Q: The target is a lipoyl-binding domain-containing protein from the PVC group, with this sequence: MKLKMKMPDLSANEAEIEVVRWLIEPGQAVKRGQPLVEVQTDKAVVEVEALATGVLVEHCVAPGAVVTVGQAIAVLEIAELP

The starting antibody Fv, numbered sequentially along each chain, is: VH: QVQLQESGPGLVKPSETLSLTCTVSGGSNISNALAWGWIRQPPGKGLEWIGSIYLTGRILYNPSLKSRVTISVDTSKNQFSLKMNSMTAADTAVYYCARDGLQSGWFDVVDSKNDGDYWGQGTLVTVSS VL: QSALTQPPSVSGAPGQRVAISCTGSSARNFENNPVHWYQQLPRTAPKLLIYGNDKRPSGVPDRFSGSQSGTSASLVITGLQPEDEADYFCQSFEDSLKAVVFGTGTKVTVL

Modelled complex:
């Protein structure tokens, strides 16, 4: 199953968020809670964690892109558990 | 095929706590879905989402109900449950449990062989003295 | 209480086309939070009809179609049949509430 992961609420602000760099590349496995992408808010540089365990399929946005909370940023492929 | 079945009392007194359980059967593991949720429908009216537990481990509640609602999961029994405190006549409704194969909160489904979502048949809960 | 507005009813003769709108606030973005559509036959549970704005689950006839334009979405039924007489609900996620929201519902009547 492929899912678009959305930019989570980082500080309860609706401020614009700049993508600094990806920490995981397409084709790599990720675990829920693993740092996925580094972003710049108006207050700090923070790491956004993967919200589910699976494989990163796609970066929906490039470094330098400005995004908002709820905007799709990655495609994850998750496996169904037995 | 996946089946969901609501169980619990059909009659609740005002101010008491409603307790419903959803049993998932037919080969689906409760851990294998994007979300599991509770939805209600007052007679002759629209659908109201109560809350859901997501594969992220998070639980979200309808803000208007949040103060009196608790959703829990028992993976060993393949069940999830709803408790709603302080019931009033306004809470009289058909209560549905559902597997939500489609989620628009933290994730959107891009591509799925999902044959849709699955709903229980619903259980009427009447709040009356 | 719903953040999504639908017409209360629409009607058509057998074989005709009907459309049901689903409209959110100006801040609604169905590209980021897709709309889903449910059919509810009398005295039954809702059944998923369209997901992800425009995708049909297995077993849903191709005379049902969905689309969106950002703040508004539409369900279209072509070749209307008597068994299509039901209530139809749109559903999406509201980011500002962190909540699932349903539309107000539309009764389709086949004349």
């Amino acid at each position: 199953m492929k899912l678009k992961m959305k930019m989570p609420d980082l500080s309860a602000n609706e401020a614009e968020i700049e993508v600094v760099r990806w920490l995981i590349e397409p084709g790599q496995a990720v675990k829920r809670g693993q740092p996925l992408v580094e972003v710049q808010t108006d207050k700090a540089v923070v790491e956004v964690e993967a919200l589910a365990t699976g494989v990163l399929v796609e970066h929906c946005v490039a470094p330098g892109a400005v995004v908002t909370v709820g905007q799709a940023i990655a495609v994850l492929e998750i496996a169904e558990l037995p | 095929q996946v089946q969901l079945q609501e169980s619990g009392p059909g009659l609740v007194k005002p101010s008491e706590t409603l307790s419903l359980t959803c049993t998932v059967s037919g080969g689906s593991n409760i851990s294998n879905a994007l979300a599991w949720g509770w939805i209600r429908q007052p007679p002759g009216k629209g659908l109201e989402w109560i809350g859901s537990i997501y594969l992220t481990g998070r639980i979200l509640y309808n803000p208007s109900l949040k103060s009196r609602v608790t959703i829990s999961v028992d993976t060993s029994k393949n069940q999830f449950s709803l408790k709603m405190n302080s019931m009033t006549a306004a809470d009289t409704a058909v209560y549905y449990c559902a597997r939500d194969g489609l989620q628009s909160g933290w994730f959107d489904v891009v591509d799925s062989k999902n044959d849709g979502d699955y709903w229980g048949q619903g259980t009427l809960v009447t709040v009356s003295s | 209480q719903s953040a999504l507005t639908q017409p209360p009813s629409v009607s058509g003769a057998p074989g005709q086309r009907v459309a049901i709108s689903c409209t959110g606030s100006s801040a609604r973005n169905f590209e980021n939070n897709p709309v889903h559509w449910y059919q509810q036959l009398p005295r039954t549970a809702p059944k998923l009809l369209i997901y992800g704005n425009d995708k049909r689950p297995s077993g849903v006839p191709d005379r049902f179609s969905g689309s969106q334009s950002g703040t508004s979405a539409s369900l279209v039924i072509t070749g209307l049949q008597p068994e299509d007489e039901a209530d139809y609900f749109c559903q999406s996620f509201e980011d500002s509430l962190k909540a699932v929201v349903f539309g107000t519902g539309t009764k389709v009547t086949v004349l």

A: None of these binders has been made or tested, so every structure and binding outcome is a prediction.

Q: Does heavy-chain T56G + light-chain K98R leave the target bound more firmly than the starting design does?

A: Yes, more firmly, by prediction. In CDR-H2, position 56 loses its backbone hydrogen bond to target R32, as does neighboring L55. In CDR-L3, position 98 trades a salt bridge with target D9 for packing against V69. Heavy-chain R99, S112 and K113 gain contacts with target P82, M1 and E80, respectively. Neither replacement can take sole credit, and both enter the current lead.

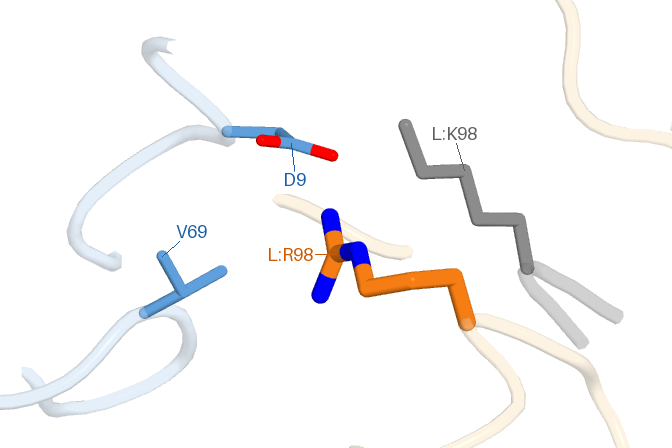
Light-chain K98R beside target D9 and V69, with the old side chain gray, the new one orange and target residues blue. These views use one predicted model apiece and draw its polar contacts as dashes; some don't hold up in repeat predictions, and the text doesn't count them.

Q: Does heavy-chain N32W undermine what the current lead does well?

A: Yes, it is predicted to undermine it. This CDR-H1 position only grazes target L81 with either side chain, so the large ring finds little to pack against. CDR-H2 gains contacts with target A52 and R32, while light-chain R98 leaves V69. Asparagine stays.

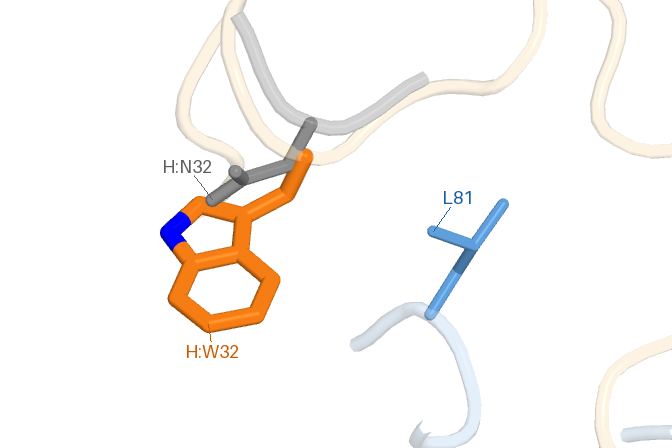
Heavy-chain N32W beside target L81.

Q: Does heavy-chain R58D + V110E improve complementarity?

A: No, predicted binding worsens sharply, and the complex cannot be modelled reliably. R58 in CDR-H2 only skims target P8 and L51, but V110 in CDR-H3 pairs its backbone with target K2 and packs against K2, L3 and K4. A charge may suit that snug site poorly despite the lysines, though R58D could also be responsible. Both are dropped.

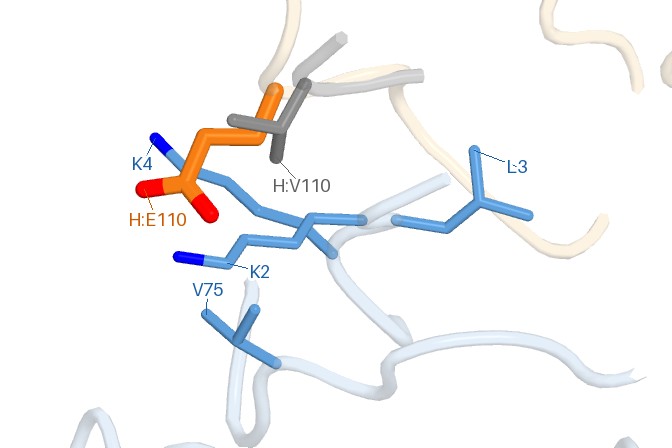
Heavy-chain V110E beside target K2, L3, K4 and V75.

Q: How does heavy-chain G56R compare with the current lead in affinity?

A: It falls far short in the prediction, with no dependable binding geometry. The glycine lies just within reach of target R32. Arginine may crowd that spot or repel the like charge, so glycine stays.

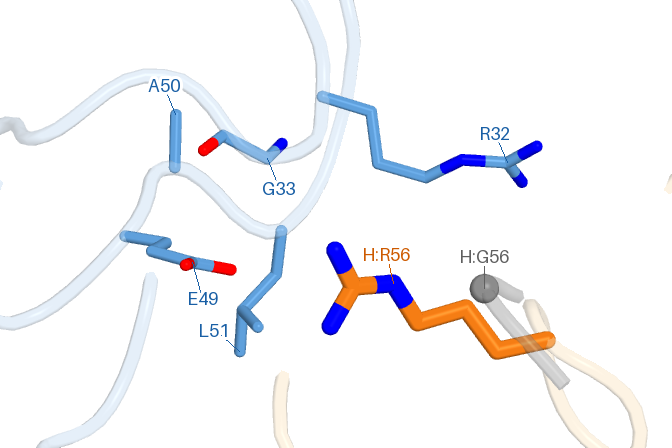
Heavy-chain G56R beside target R32, E49 and L51.

Q: Tell me plainly whether heavy-chain D111R + light-chain N32L helps or harms binding.

A: It is predicted to harm it greatly, leaving the binder's placement uncertain. Heavy-chain D111 pairs its backbone with target K2, while light-chain N32 in CDR-L1 brushes target K6 and G70. Putting a positive charge beside K2 is a plausible cause, but the two effects cannot be separated. Neither is kept.

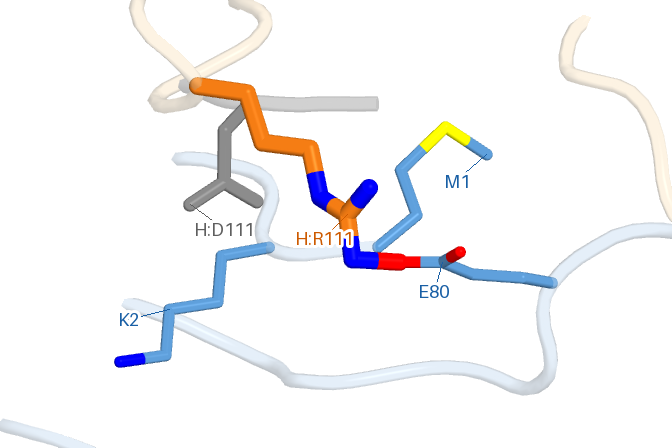
Heavy-chain D111R beside target M1, K2 and E80.

Q: If I introduce heavy-chain S112P + N114G, does binding go down?

A: Yes, predicted binding drops steeply, and no trustworthy arrangement emerges. In the current lead, S112 packs against target M1 and hydrogen-bonds to E80, and N114 bonds to the backbone of target L81. Proline restricts the backbone and glycine loosens it, so together they may distort this part of CDR-H3. Both are discarded.

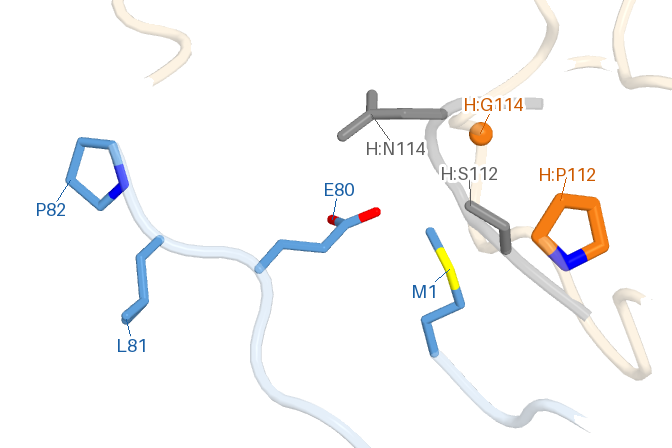
Heavy-chain S112P + N114G beside target M1, E80, L81 and P82.

Q: Does heavy-chain V109Q hold the target more firmly?

A: No, much less firmly in the prediction, with no clear docking position. Valine packs against target M1 and L3, both hydrophobic. Glutamine probably fails because it is polar and lacks the beta branching that favors an extended strand. Valine stays.

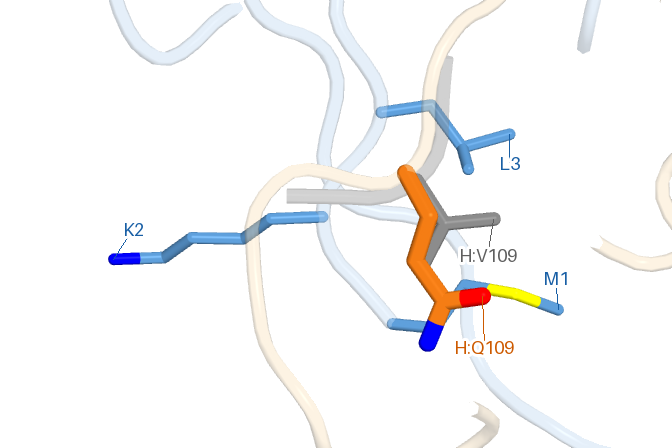
Heavy-chain V109Q beside target M1, K2 and L3.

Q: Does heavy-chain G105P undermine the current lead?

A: No, it is predicted to build on it. Either residue makes only glancing contact with target K6. Heavy-chain G56 gains a backbone bond to target R32, while light-chain N33 and R98 lose their contacts with target K6 and V69. These contacts do not explain the gain, but proline may hold CDR-H3 nearer its bound shape. G105P joins the current lead.

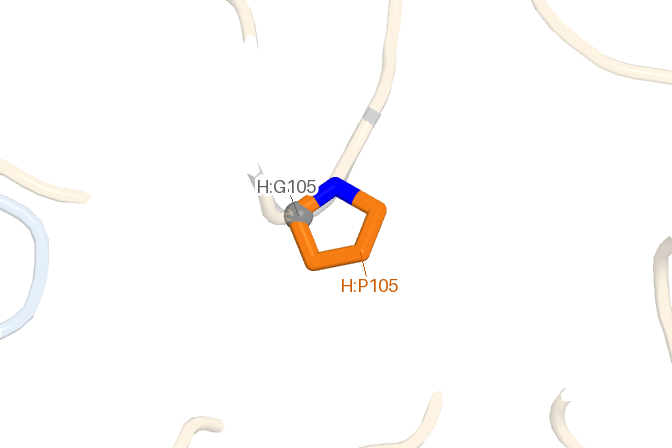
Heavy-chain G105P, with no target residue close enough to be drawn.

Q: Does heavy-chain S28T + S104M improve the fit?

A: No, predicted binding worsens. In CDR-H1, serine brushes target P82, and threonine merely brushes L81 as well. In CDR-H3, methionine loses serine's faint contact with target K6. Heavy-chain N114 gains a bond to target E80 and light-chain R98 a salt bridge with D9, so the contacts leave the decline unexplained. Both serines stay.

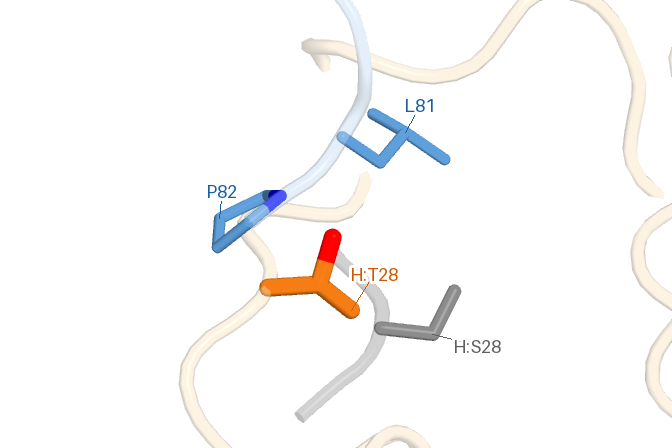
Heavy-chain S28T beside target L81 and P82.

Q: How does heavy-chain A33Q + S112D compare in affinity?

A: It closely matches the current lead in predicted affinity. In CDR-H1, glutamine bonds to target E80, where alanine only grazed L81. Aspartate gives up serine's packing against target M1. Heavy-chain S104 gains a backbone bond to target K6, and V109 loses its packing on target L3. Gains and losses may cancel, and neither replacement is kept.

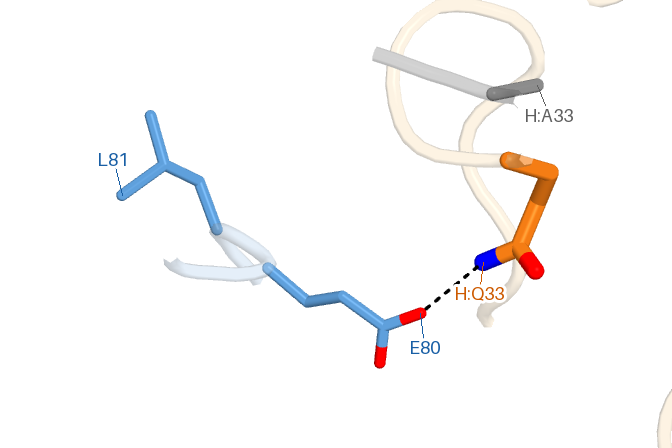
Heavy-chain A33Q beside target E80 and L81.

Q: Does heavy-chain A33G + N114D help or harm?

A: Neither, really, according to the prediction. In the current lead, both positions lie lightly against target L81, and N114 also against E80. Those faint contacts disappear, while heavy-chain N29 and N32 pick up contacts across target E80 to P82, perhaps compensating. The current lead stands.

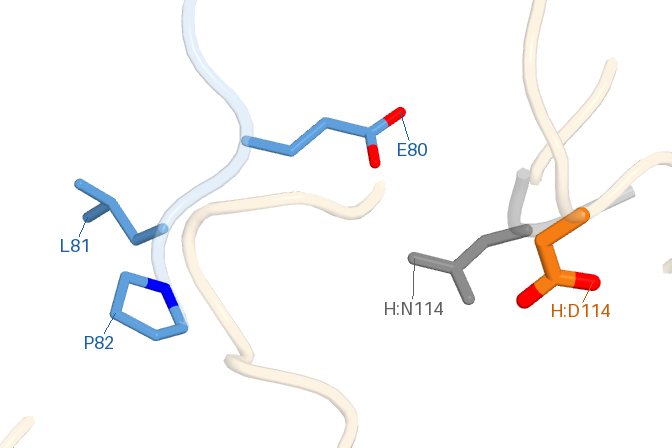
Heavy-chain N114D beside target E80, L81 and P82.

Q: If I introduce heavy-chain D100L + D111N, does binding go down?

A: No, predicted binding goes up. Position 100 in CDR-H3 has no lasting target contact before or after. N111 keeps the backbone pairing with target K2, packs against it and adds a side-chain bond to its backbone, which an amide can donate and aspartate cannot. Heavy-chain V109 also gains packing on target M1. D100L may contribute indirectly, and both join the current lead.

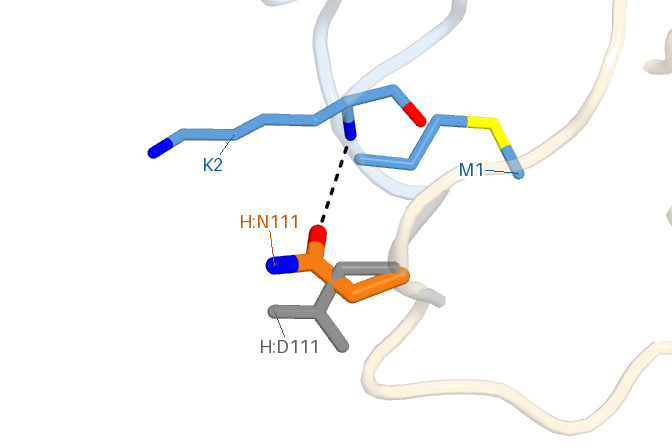
Heavy-chain D111N beside target M1 and K2.

Q: Does heavy-chain N111D + S112G give a firmer hold?

A: No, the predicted hold is far weaker. Aspartate keeps the backbone pairing and packing with target K2 but loses the side-chain bond. Glycine loses serine's contacts with target M1 and E80, and heavy-chain K113 and N114 let go of target E80 and L81. This stretch of the loop seems to loosen, through either replacement or both. Neither is kept.

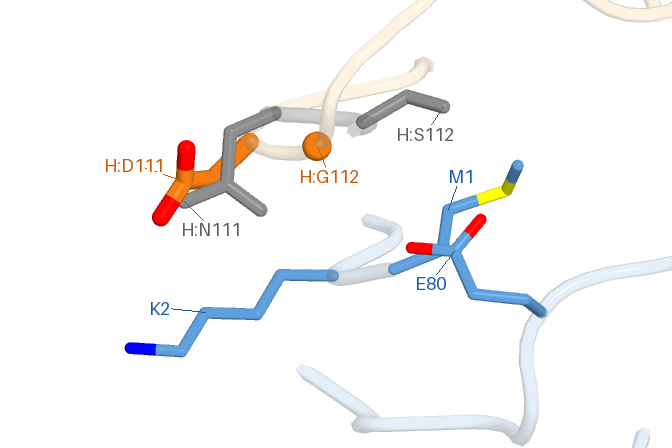
Heavy-chain N111D + S112G beside target M1, K2 and E80.

Q: Does heavy-chain V110L + light-chain P34Y undermine the current lead?

A: Yes, severely in the prediction, and the binding geometry becomes unreliable. Leucine lacks valine's beta branching, which may matter for lying along target K2 to K4. But light-chain P34, which skims target K6, may shape CDR-L1, and tyrosine could disturb that. Both are dropped.

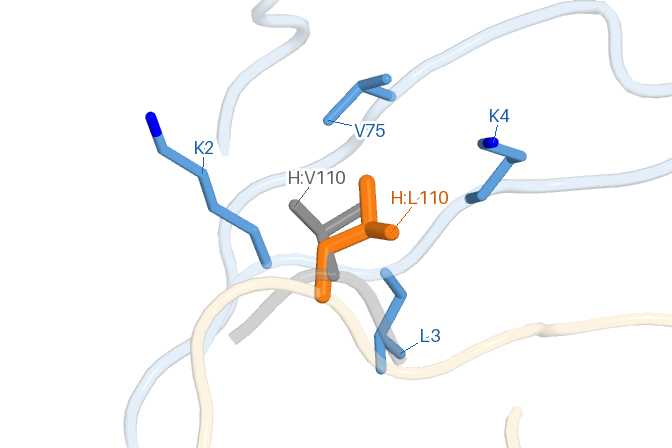
Heavy-chain V110L beside target K2, L3, K4 and V75.

Q: Does heavy-chain A33L + V110Y improve complementarity?

A: No, predicted binding is much worse. Tyrosine keeps valine's contacts with target K2 to K4 and reaches V75, while leucine loses alanine's light touch on target L81. The binder shifts, and heavy-chain L34, D108 and V109 lose packing on target L3, K6 and M1, respectively. The ring may be too bulky, though A33L could share the blame. Neither is kept.

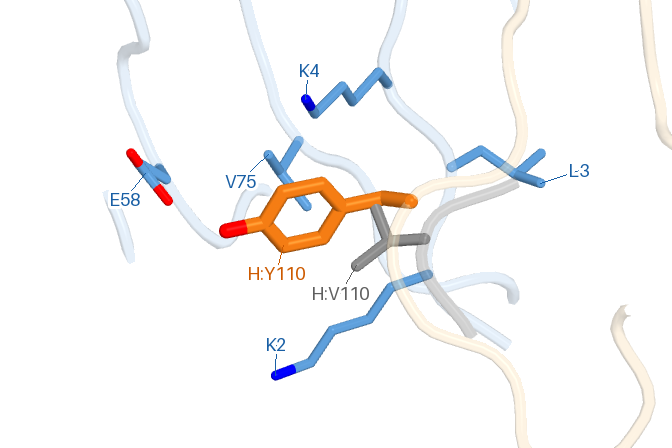
Heavy-chain V110Y beside target K2, L3, K4, E58 and V75.

Q: How does light-chain N32D compare in affinity?

A: It falls short of the current lead in predicted affinity. Both residues make the same backbone hydrogen bond to target K6, so the contacts offer no explanation. The added charge may cost water interactions without earning a salt bridge. Asparagine stays.

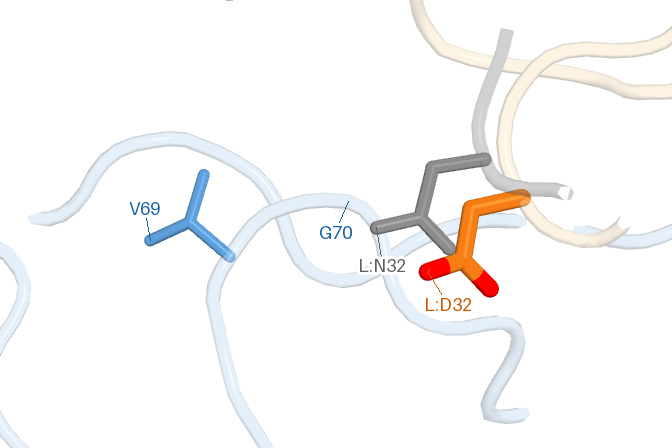
Light-chain N32D beside target V69 and G70.

Q: Does heavy-chain V110I help or harm?

A: It is predicted to help. Isoleucine preserves the backbone pairing with target K2 and the packing along K2 to K4, and it also reaches V75. Its extra carbon probably fills spare room while keeping valine's beta branching. V110I joins the current lead.

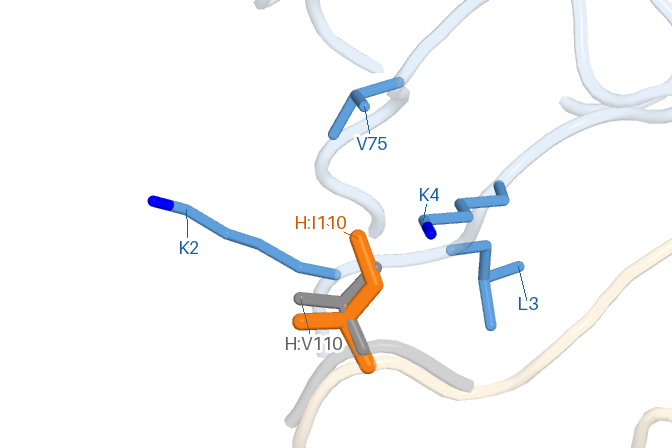
Heavy-chain V110I beside target K2, L3, K4 and V75.

Q: Which candidate is best overall?

A: The one carrying heavy-chain T56G + D100L + G105P + V110I + D111N and light-chain K98R. It is predicted to bind far better than the starting design, and its interface is modelled with confidence.

Its sequence is: VH: QVQLQESGPGLVKPSETLSLTCTVSGGSNISNALAWGWIRQPPGKGLEWIGSIYLGGRILYNPSLKSRVTISVDTSKNQFSLKMNSMTAADTAVYYCARLGLQSPWFDVINSKNDGDYWGQGTLVTVSS VL: QSALTQPPSVSGAPGQRVAISCTGSSARNFENNPVHWYQQLPRTAPKLLIYGNDKRPSGVPDRFSGSQSGTSASLVITGLQPEDEADYFCQSFEDSLRAVVFGTGTKVTVL

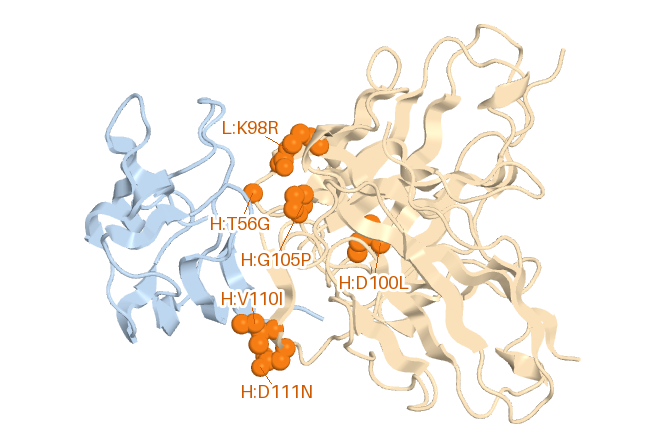
The whole final complex, with the target pale blue, the binder pale orange and side chains that differ from the start as orange spheres.

Q: What does this target want from a binder?

A: The predictions favor a CDR-H3 that lies along the target's first strand, with heavy-chain W106, D108, I110 and N111 pairing their backbones with target K6, K4 and K2. Heavy-chain W106 and F107 supply aromatic packing around target L51, and D108 supplies a negative charge for target K6. Heavy-chain 109 suits a small hydrophobic side chain against target M1 and L3, and 110 suits a beta-branched one long enough to reach target V75. Proline is favored at heavy-chain 105, and a neutral amide appears useful at 111. Heavy-chain S112 to N114 add contacts around target M1, E80 and L81, with some tolerance for substitution.

The predictions argue against glutamine at heavy-chain 109, arginine at 56, tryptophan at 32 and aspartate at light-chain 32. Glutamate, leucine or tyrosine at heavy-chain 110, arginine at 111, and proline or glycine at 112 also look risky, though each appears only alongside another replacement.